The target was an Rrf2 family transcriptional regulator from unclassified Elusimicrobiota.

Target sequence: MFSLTTKSKYGVDAVLDLARHYGKGLVQIKGIADRHGIPAQYLVQIMNRLTRAGLVRAFRGKQGGFSLAHDPRETSFLAVLEALEGPMELAMGRSEEDAVKDMFDRVEAAARKVLDIPLSEVLARQDQRAGALAFQI

Starting minibinder sequence: QISFEEIIRRFEEEAAEEGFDEELVEEMKEMMREEEEEEGGEVDEEEFENLLAAYLASLEFLEEERKKKKQ

This is the structural model for those sequences.
Amino acid sequence: MFSLTTKSKYGVDAVLDLARHYGKGLVQIKGIADRHGIPAQYLVQIMNRLTRAGLVRAFRGKQGGFSLAHDPRETSFLAVLEALEGPMELAMGRSEEDAVKDMFDRVEAAARKVLDIPLSEVLARQDQRAGALAFQI
Amino acid sequence: QISFEEIIRRFEEEAAEEGFDEELVEEMKEMMREEEEEEGGEVDEEEFENLLAAYLASLEFLEEERKKKKQ
Repeated sequence: MFSLTTKSKYGVDAVLDLARHYGKGLVQIKGIADRHGIPAQYLVQIMNRLTRAGLVRAFRGKQGGFSLAHDPRETSFLAVLEALEGPMELAMGRSEEDAVKDMFDRVEAAARKVLDIPLSEVLARQDQRAGALAFQI
Repeated sequence: QISFEEIIRRFEEEAAEEGFDEELVEEMKEMMREEEEEEGGEVDEEEFENLLAAYLASLEFLEEERKKKKQ
């Protein structure tokens, strides 16, 4: 319940790769696999799922490839996670005492607040962290 | 309003025209059918074209990966 699947971990890497390349040309699926060490069987499923969710665009031909469907400033990280894992419904299917359901509802609300940020913000935080670690070496 | 079965048929037709390996085409179709069971549904024209392009690009990727493993 509280862990991401291996597919979702790879899916986040793939989406962030697409976000970094947004507006700089199309991205080849093989390039994503090579840069992030993503096994082909996972990456195909990930890209199909992201395309079905309307989060990526695909273009045919030798000059084809993939891009994010929308600007990373307009693409929610939470939407990506829910496309990969399905909707976050921690209390789903339970008719519980108020306290238990309330606890899960609060956890879900907090998680949504943290995760519902633009991909551009995720990338910015990655860059800030990479810069901080470089100064600490 | 285009059915998912129509997407599969167009994928198969275009894959055959391009000469892709039949075993990989069937593997992709199986993944596509599993997705239909989970998501259901019909798609509009724009979604149809996008999905078809993505499936064909995925097929090309798998074929290249298979070639490398087989030498």

All structures and binding effects were computed rather than measured, and may be mistaken.

The first design changed Ala53 to Tyr and Tyr55 to Ser in the binder's third helix, and appeared in the model to bind less strongly than the starting template. Tyr53 reached only the target residues alanine already touched, Ala58 and Arg60. Ser55 largely lost tyrosine's packing against target Asn48, and binder Ser58 lost its hydrogen bond there, so poorer coverage of Asn48 may have contributed.

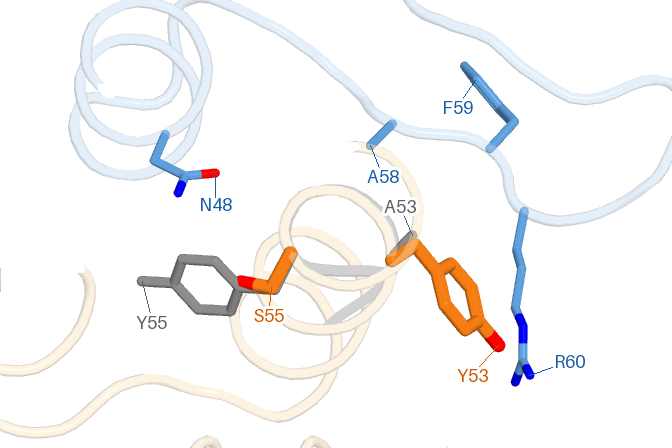
Ala53 to Tyr and Tyr55 to Ser near target Asn48, Ala58 and Arg60, with old side chains gray, new ones orange and target residues blue. Each close-up shows one of several predicted models, with close polar atoms joined by dashes; the discussion ignores those that don't recur across predictions.

With Glu39 to Arg, Ala54 to Pro and Glu64 to Pro, predicted binding fell far short of the template's. No reliable complex emerged. Prolines may have disrupted the third helix, where Ala54 had rested on target Thr51 and Phe66, and Arg39 may have been repelled by target Arg52.

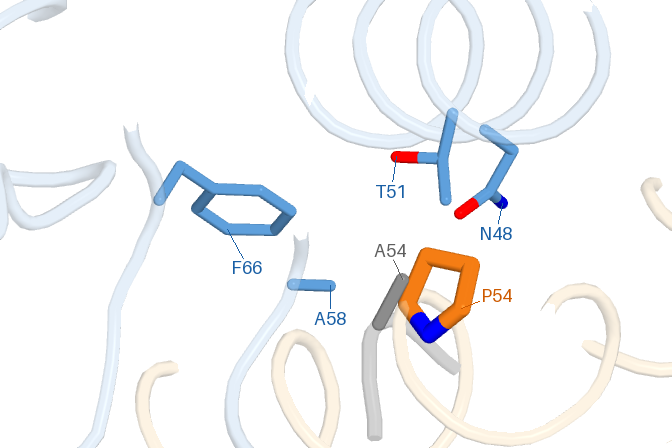
Ala54 to Pro, with target Asn48, Thr51 and Phe66.

Replacing Glu46 with Gln, Leu52 with Trp and Ser58 with Val, all in the third helix, sharply reduced predicted affinity. Gln46 gave up the salt bridge to target Arg57, and Trp52 remained peripheral. Val58 reached target Ile29 but could not hydrogen-bond to Asn48, while binder Phe61 left target Val44. No single replacement could be blamed.

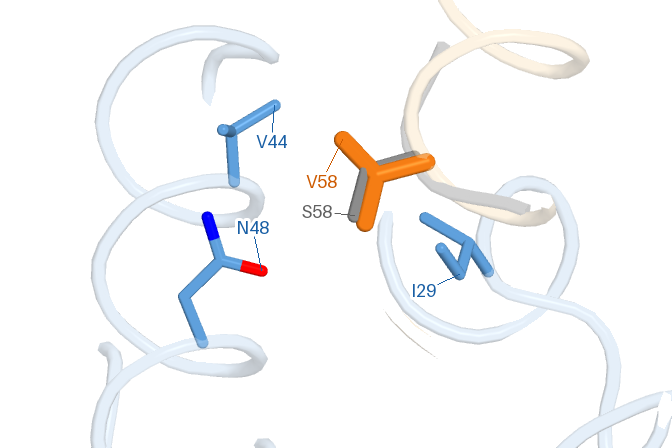
Ser58 to Val, with target Ile29, Val44 and Asn48.

For Val43 to Glu, Leu51 to Met and Ser58 to Ala, computed affinity declined. Glu43, in a binder loop, gained a salt bridge to target Arg52, and Met51 kept leucine's contacts. Ala58 lost the hydrogen bond to target Asn48 without adding packing, possibly outweighing the new charge pair.

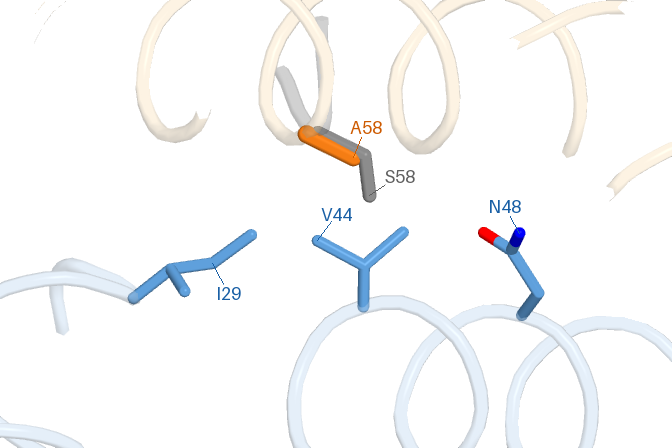
Ser58 to Ala, with target Ile29, Val44 and Asn48.

Modelling Glu39 to Tyr with Ala57 to Ile suggested better binding, and this design became the template. Tyr39, in the second helix, extended its packing from target Arg52 to Ala53, while binder Glu35 and Glu36 paired with target Arg49 and Arg52, respectively. Ile57, in the third helix, offered target Phe66 more nonpolar surface than alanine had.

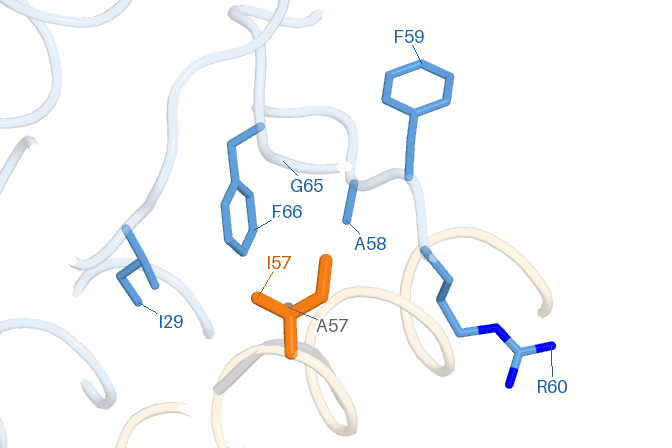
Ala57 to Ile, with target Arg60, Gly65 and Phe66.

The design with Leu51 to Glu and Ala54 to Arg seemed, by prediction, to bind far less strongly than the template. Glu51 formed a salt bridge with target Arg52 but left Thr51. Arg54 hydrogen-bonded to target Asn48, but lost Phe66 and brought positive charge near Arg52. This patch apparently suited nonpolar side chains better.

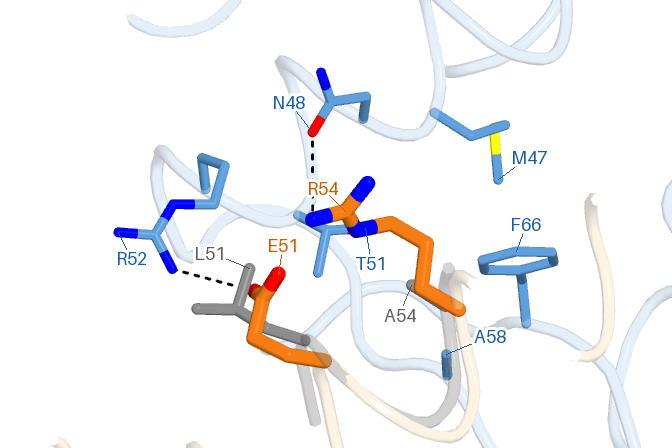
Leu51 to Glu and Ala54 to Arg, with target Asn48, Thr51, Arg52 and Phe66.

When Tyr39 was returned to Glu, predicted binding roughly matched the template's. Glu39 only grazed target Arg52, and binder Glu36 lost its salt bridge there. Because this design differed from the start only by Ile57, that residue probably accounted for most of the earlier gain. The template kept Tyr39.

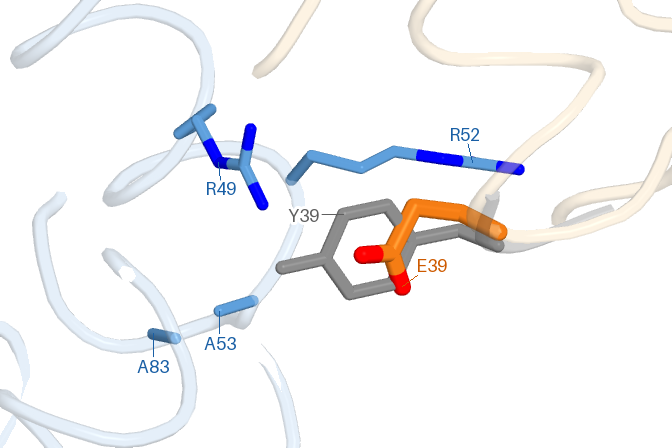
Tyr39 to Glu, with target Arg49, Arg52 and Ala53.

Glu38 to Asp with Lys69 to Thr was about neutral for modelled affinity and was not retained. The shorter acid in the second helix still formed a salt bridge with target Arg49, and binder position 69 made no lasting contact with either side chain.

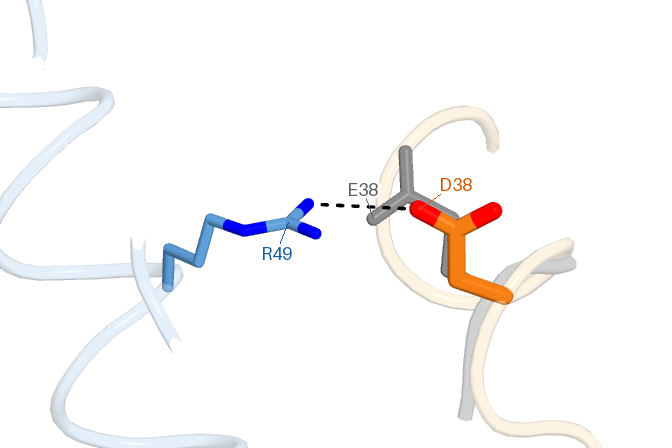
Glu38 to Asp, with target Arg49.

For Leu51 to Met and Glu65 to Gln, predicted affinity held steady, leaving the template unchanged. Methionine covered target Thr51 and Arg52 as leucine had, and Gln65 stayed against target Ala40. Binder Ser58 lost its hydrogen bond to target Asn48, suggesting that this bond was dispensable here.

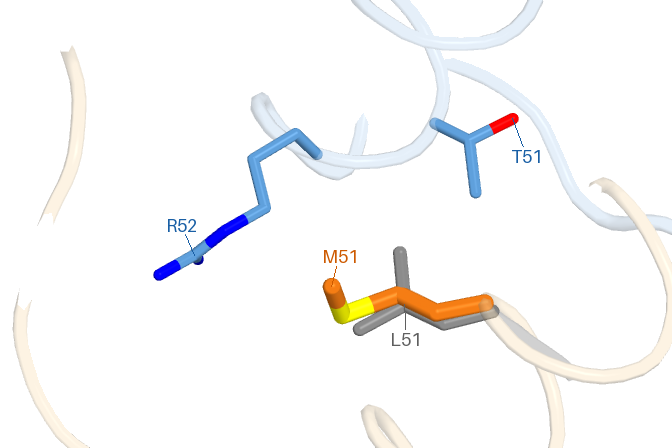
Leu51 to Met, with target Thr51 and Arg52.

Modelling Met28 to Ile with Tyr39 to Glu, both in the second helix, suggested essentially unchanged binding. Position 28 only skirted target Val44 in either form. Glu39 lay against target Arg52 but lost Ala53, again indicating that the ring mattered little.

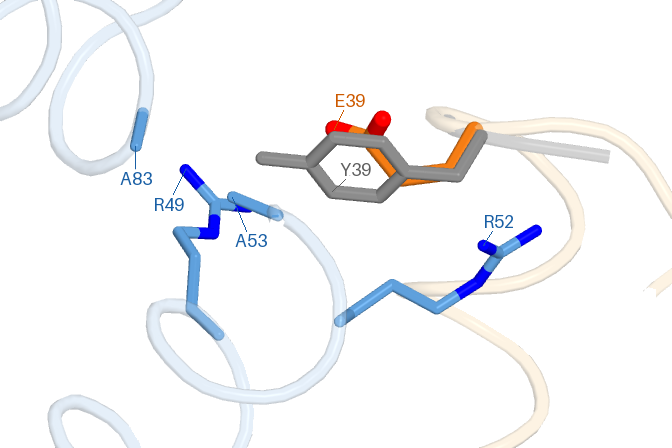
Tyr39 to Glu, with target Arg49, Arg52 and Ala53.

The design with Tyr39 to Phe and Lys68 to Pro was expected to bind about as strongly as the template, and was also set aside. Phe39 preserved the packing on target Arg52 and Ala53. Pro68, near the binder's end, removed a positive charge beside target Lys30, which then paired with binder Glu65. Lost salt bridges from binder Glu35 and Glu36 may have offset this.

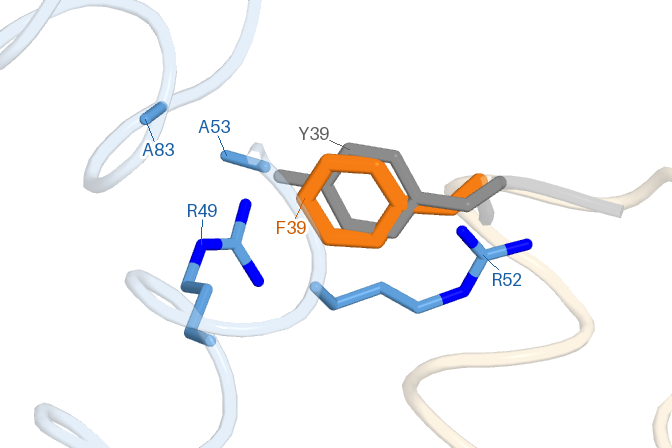
Tyr39 to Phe, with target Arg49, Arg52 and Ala53.

With Glu35 to Leu alone, predicted binding surpassed the template's, and the replacement was carried forward. This second-helix position gave up its salt bridge to target Arg49 but packed against both Arg49 and Asn48, while binder Glu36 settled against target Arg52. Covering the carbon-rich parts of these side chains was apparently worth more than the charge pair.

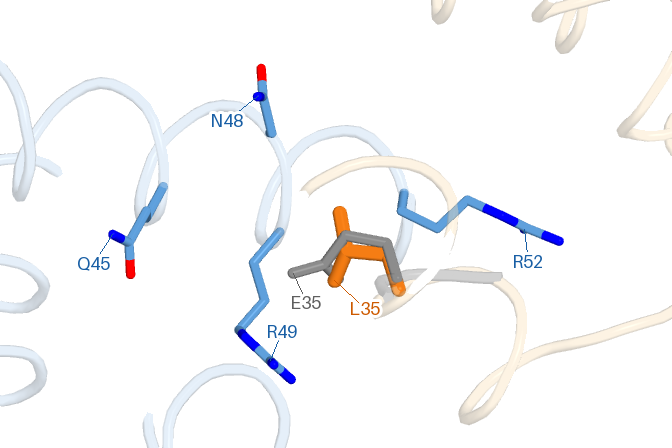
Glu35 to Leu, with target Asn48, Arg49 and Arg52.

Combining Asn50 to Gln, Leu51 to Glu and Leu56 to Glu lowered computed affinity. Asn50 had hydrogen-bonded to the backbone of target Val56 and Ala58, in a strand, whereas the longer Gln50 bonded only to Ala58. Glu51 again left target Thr51. New salt bridges from Glu51 to target Arg52 and from Glu56 to target Arg60 evidently did not compensate.

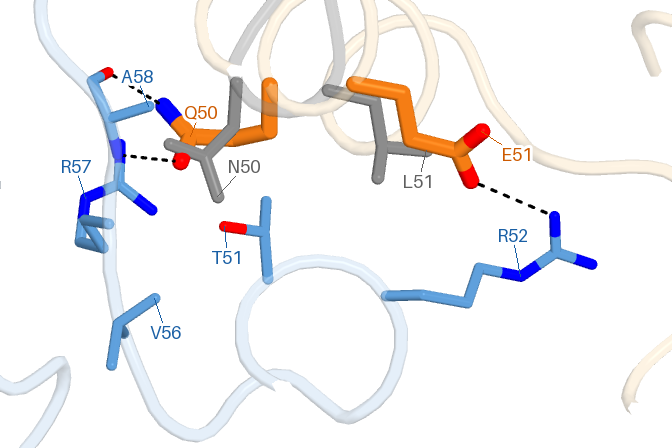
Asn50 to Gln and Leu51 to Glu, with target Thr51, Arg52, Val56 and Ala58.

For Ser58 to Ile alone, predicted affinity stayed about level, and the template stood. Isoleucine traded the hydrogen bond to target Asn48 for packing across Ile29, Val44, Met47, Asn48 and Phe66. That polar loss, along with the broken salt bridge between binder Glu14 and target Arg60, may have balanced the fuller hydrophobic fit.

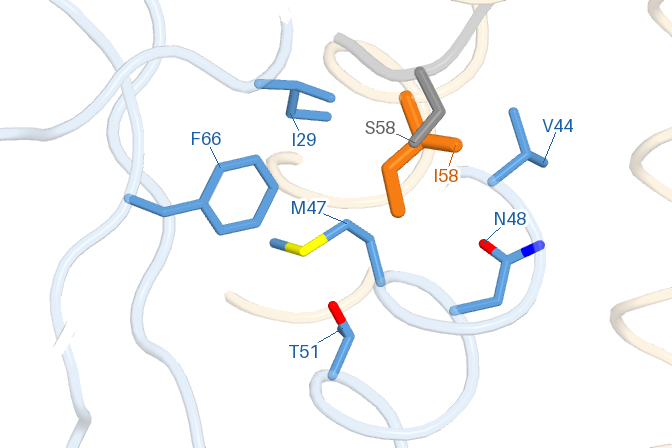
Ser58 to Ile, with target Ile29, Val44, Met47, Asn48 and Phe66.

Modelling Phe4 to Gln, Leu51 to Met and Ser58 to Ile together suggested better binding, and all three entered the template. Ile58 filled the same hydrophobic patch, Met51 kept leucine's contacts, and binder Tyr55 now reached target Thr51. First-helix position 4 had no stable contact before or after. Since Ile58 and Met51 had each appeared in neutral designs, the contacts did not clearly explain the gain.

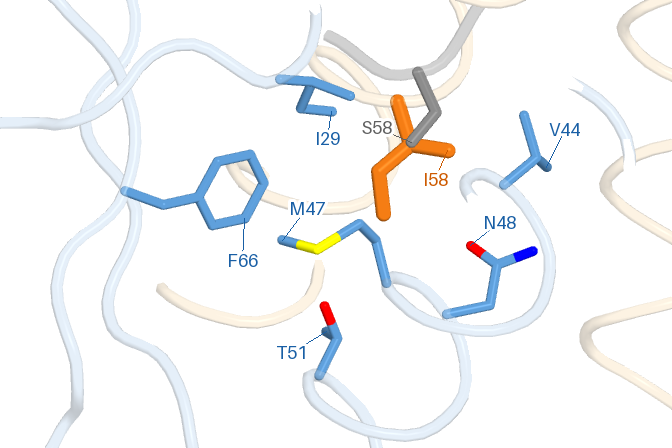
Ser58 to Ile, with target Ile29, Val44, Met47, Asn48 and Phe66.

The design with Glu38 to Asp, Ile57 to Met and Phe61 to Glu was predicted to bind far less strongly than the template. Asp38 kept its salt bridge, and Met57 added contacts with target Phe59 and Gly65. However, the Phe61 ring in the third helix had covered target Ile29, Lys30, Ala40, Leu43 and Val44, whereas glutamate touched only Ile29. Binder Ile58 also lost packing. Putting a charge on this largely nonpolar surface was the likeliest cause.

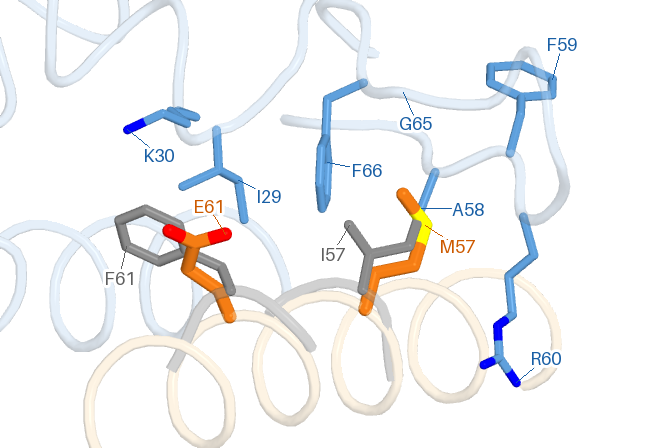
Ile57 to Met and Phe61 to Glu, with target Ile29, Lys30, Arg60 and Phe66.

With Asn50 to His alone, modelled binding underperformed the template's. Histidine gained packing on target Phe59 and kept the backbone hydrogen bond to Ala58 but, like glutamine, missed Val56. Binder Ile58 also lost contact with target Ile29. Asparagine's short amide appeared to fit this strand best.

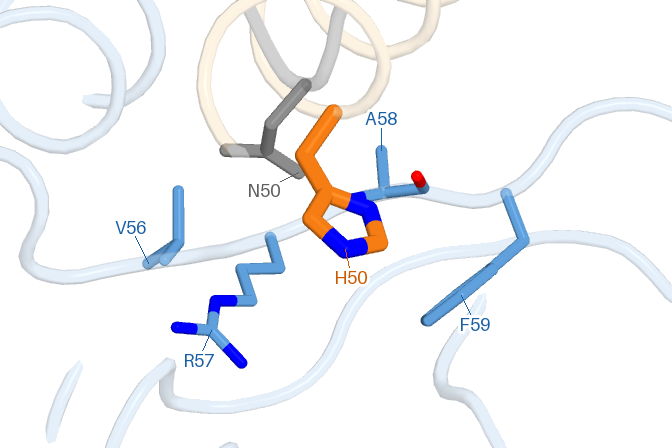
Asn50 to His, with target Val56, Arg57, Ala58 and Phe59.

Met28 to Ile with Ile58 to Ala reduced predicted affinity. Ile28 remained at the margin, while Ala58 kept only target Val44 from the patch isoleucine had filled. Because Ile28 had been tolerated earlier, the smaller side chain at position 58 was probably responsible.

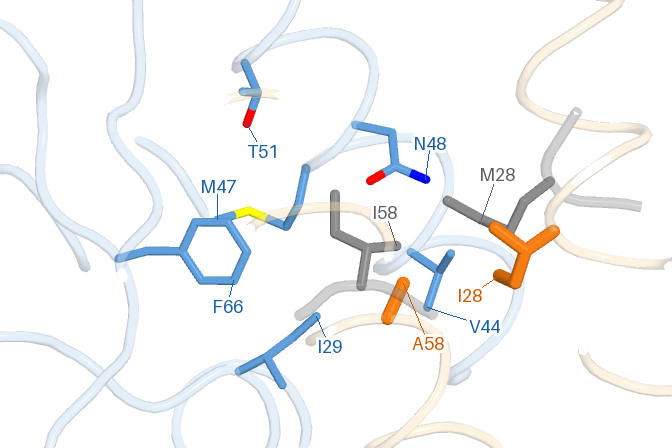
Met28 to Ile and Ile58 to Ala, with target Ile29, Val44, Met47 and Phe66.

The best design overall carried Phe4 to Gln, Glu35 to Leu, Glu39 to Tyr, Leu51 to Met, Ala57 to Ile and Ser58 to Ile. It was predicted to bind far better than the starting design, with a confidently modelled interface.

Its sequence was: QISQEEIIRRFEEEAAEEGFDEELVEEMKEMMRELEEEYGGEVDEEEFENMLAAYLIILEFLEEERKKKKQ

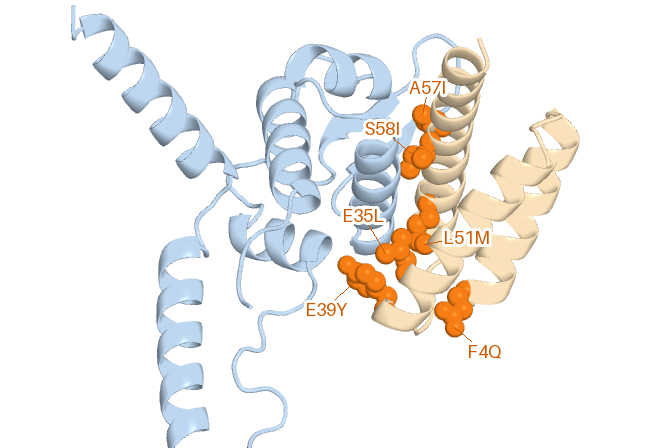
The whole final complex, with the target pale blue, the binder pale orange and side chains that differ from the start as orange spheres.

Overall, the predictions favored a binder whose third helix laid nonpolar side chains along the target: Leu or Met at position 51 against Thr51 and Arg52, Ala54 and Ile57 against Phe66, and Ile58 and Phe61 over the patch around Ile29 and Val44. Ile58 helped only in combination, and the support for Ala54 and Phe61 came from designs with several replacements. The clearest individual preferences were for binder Asn50, hydrogen-bonded to the target's strand backbone, and binder Leu35, lying across target Asn48 and Arg49. Binder position 38 accepted either acid opposite target Arg49, and position 39 tolerated Tyr, Phe or Glu.

The predictions disfavored designs that put charges at binder positions 51, 54 or 61, proline in the middle of the third helix, longer side chains at 50, Ser at 55 or Ala at 58. Although the target presented several arginines, new salt bridges to them did not make up for lost packing or backbone hydrogen bonds.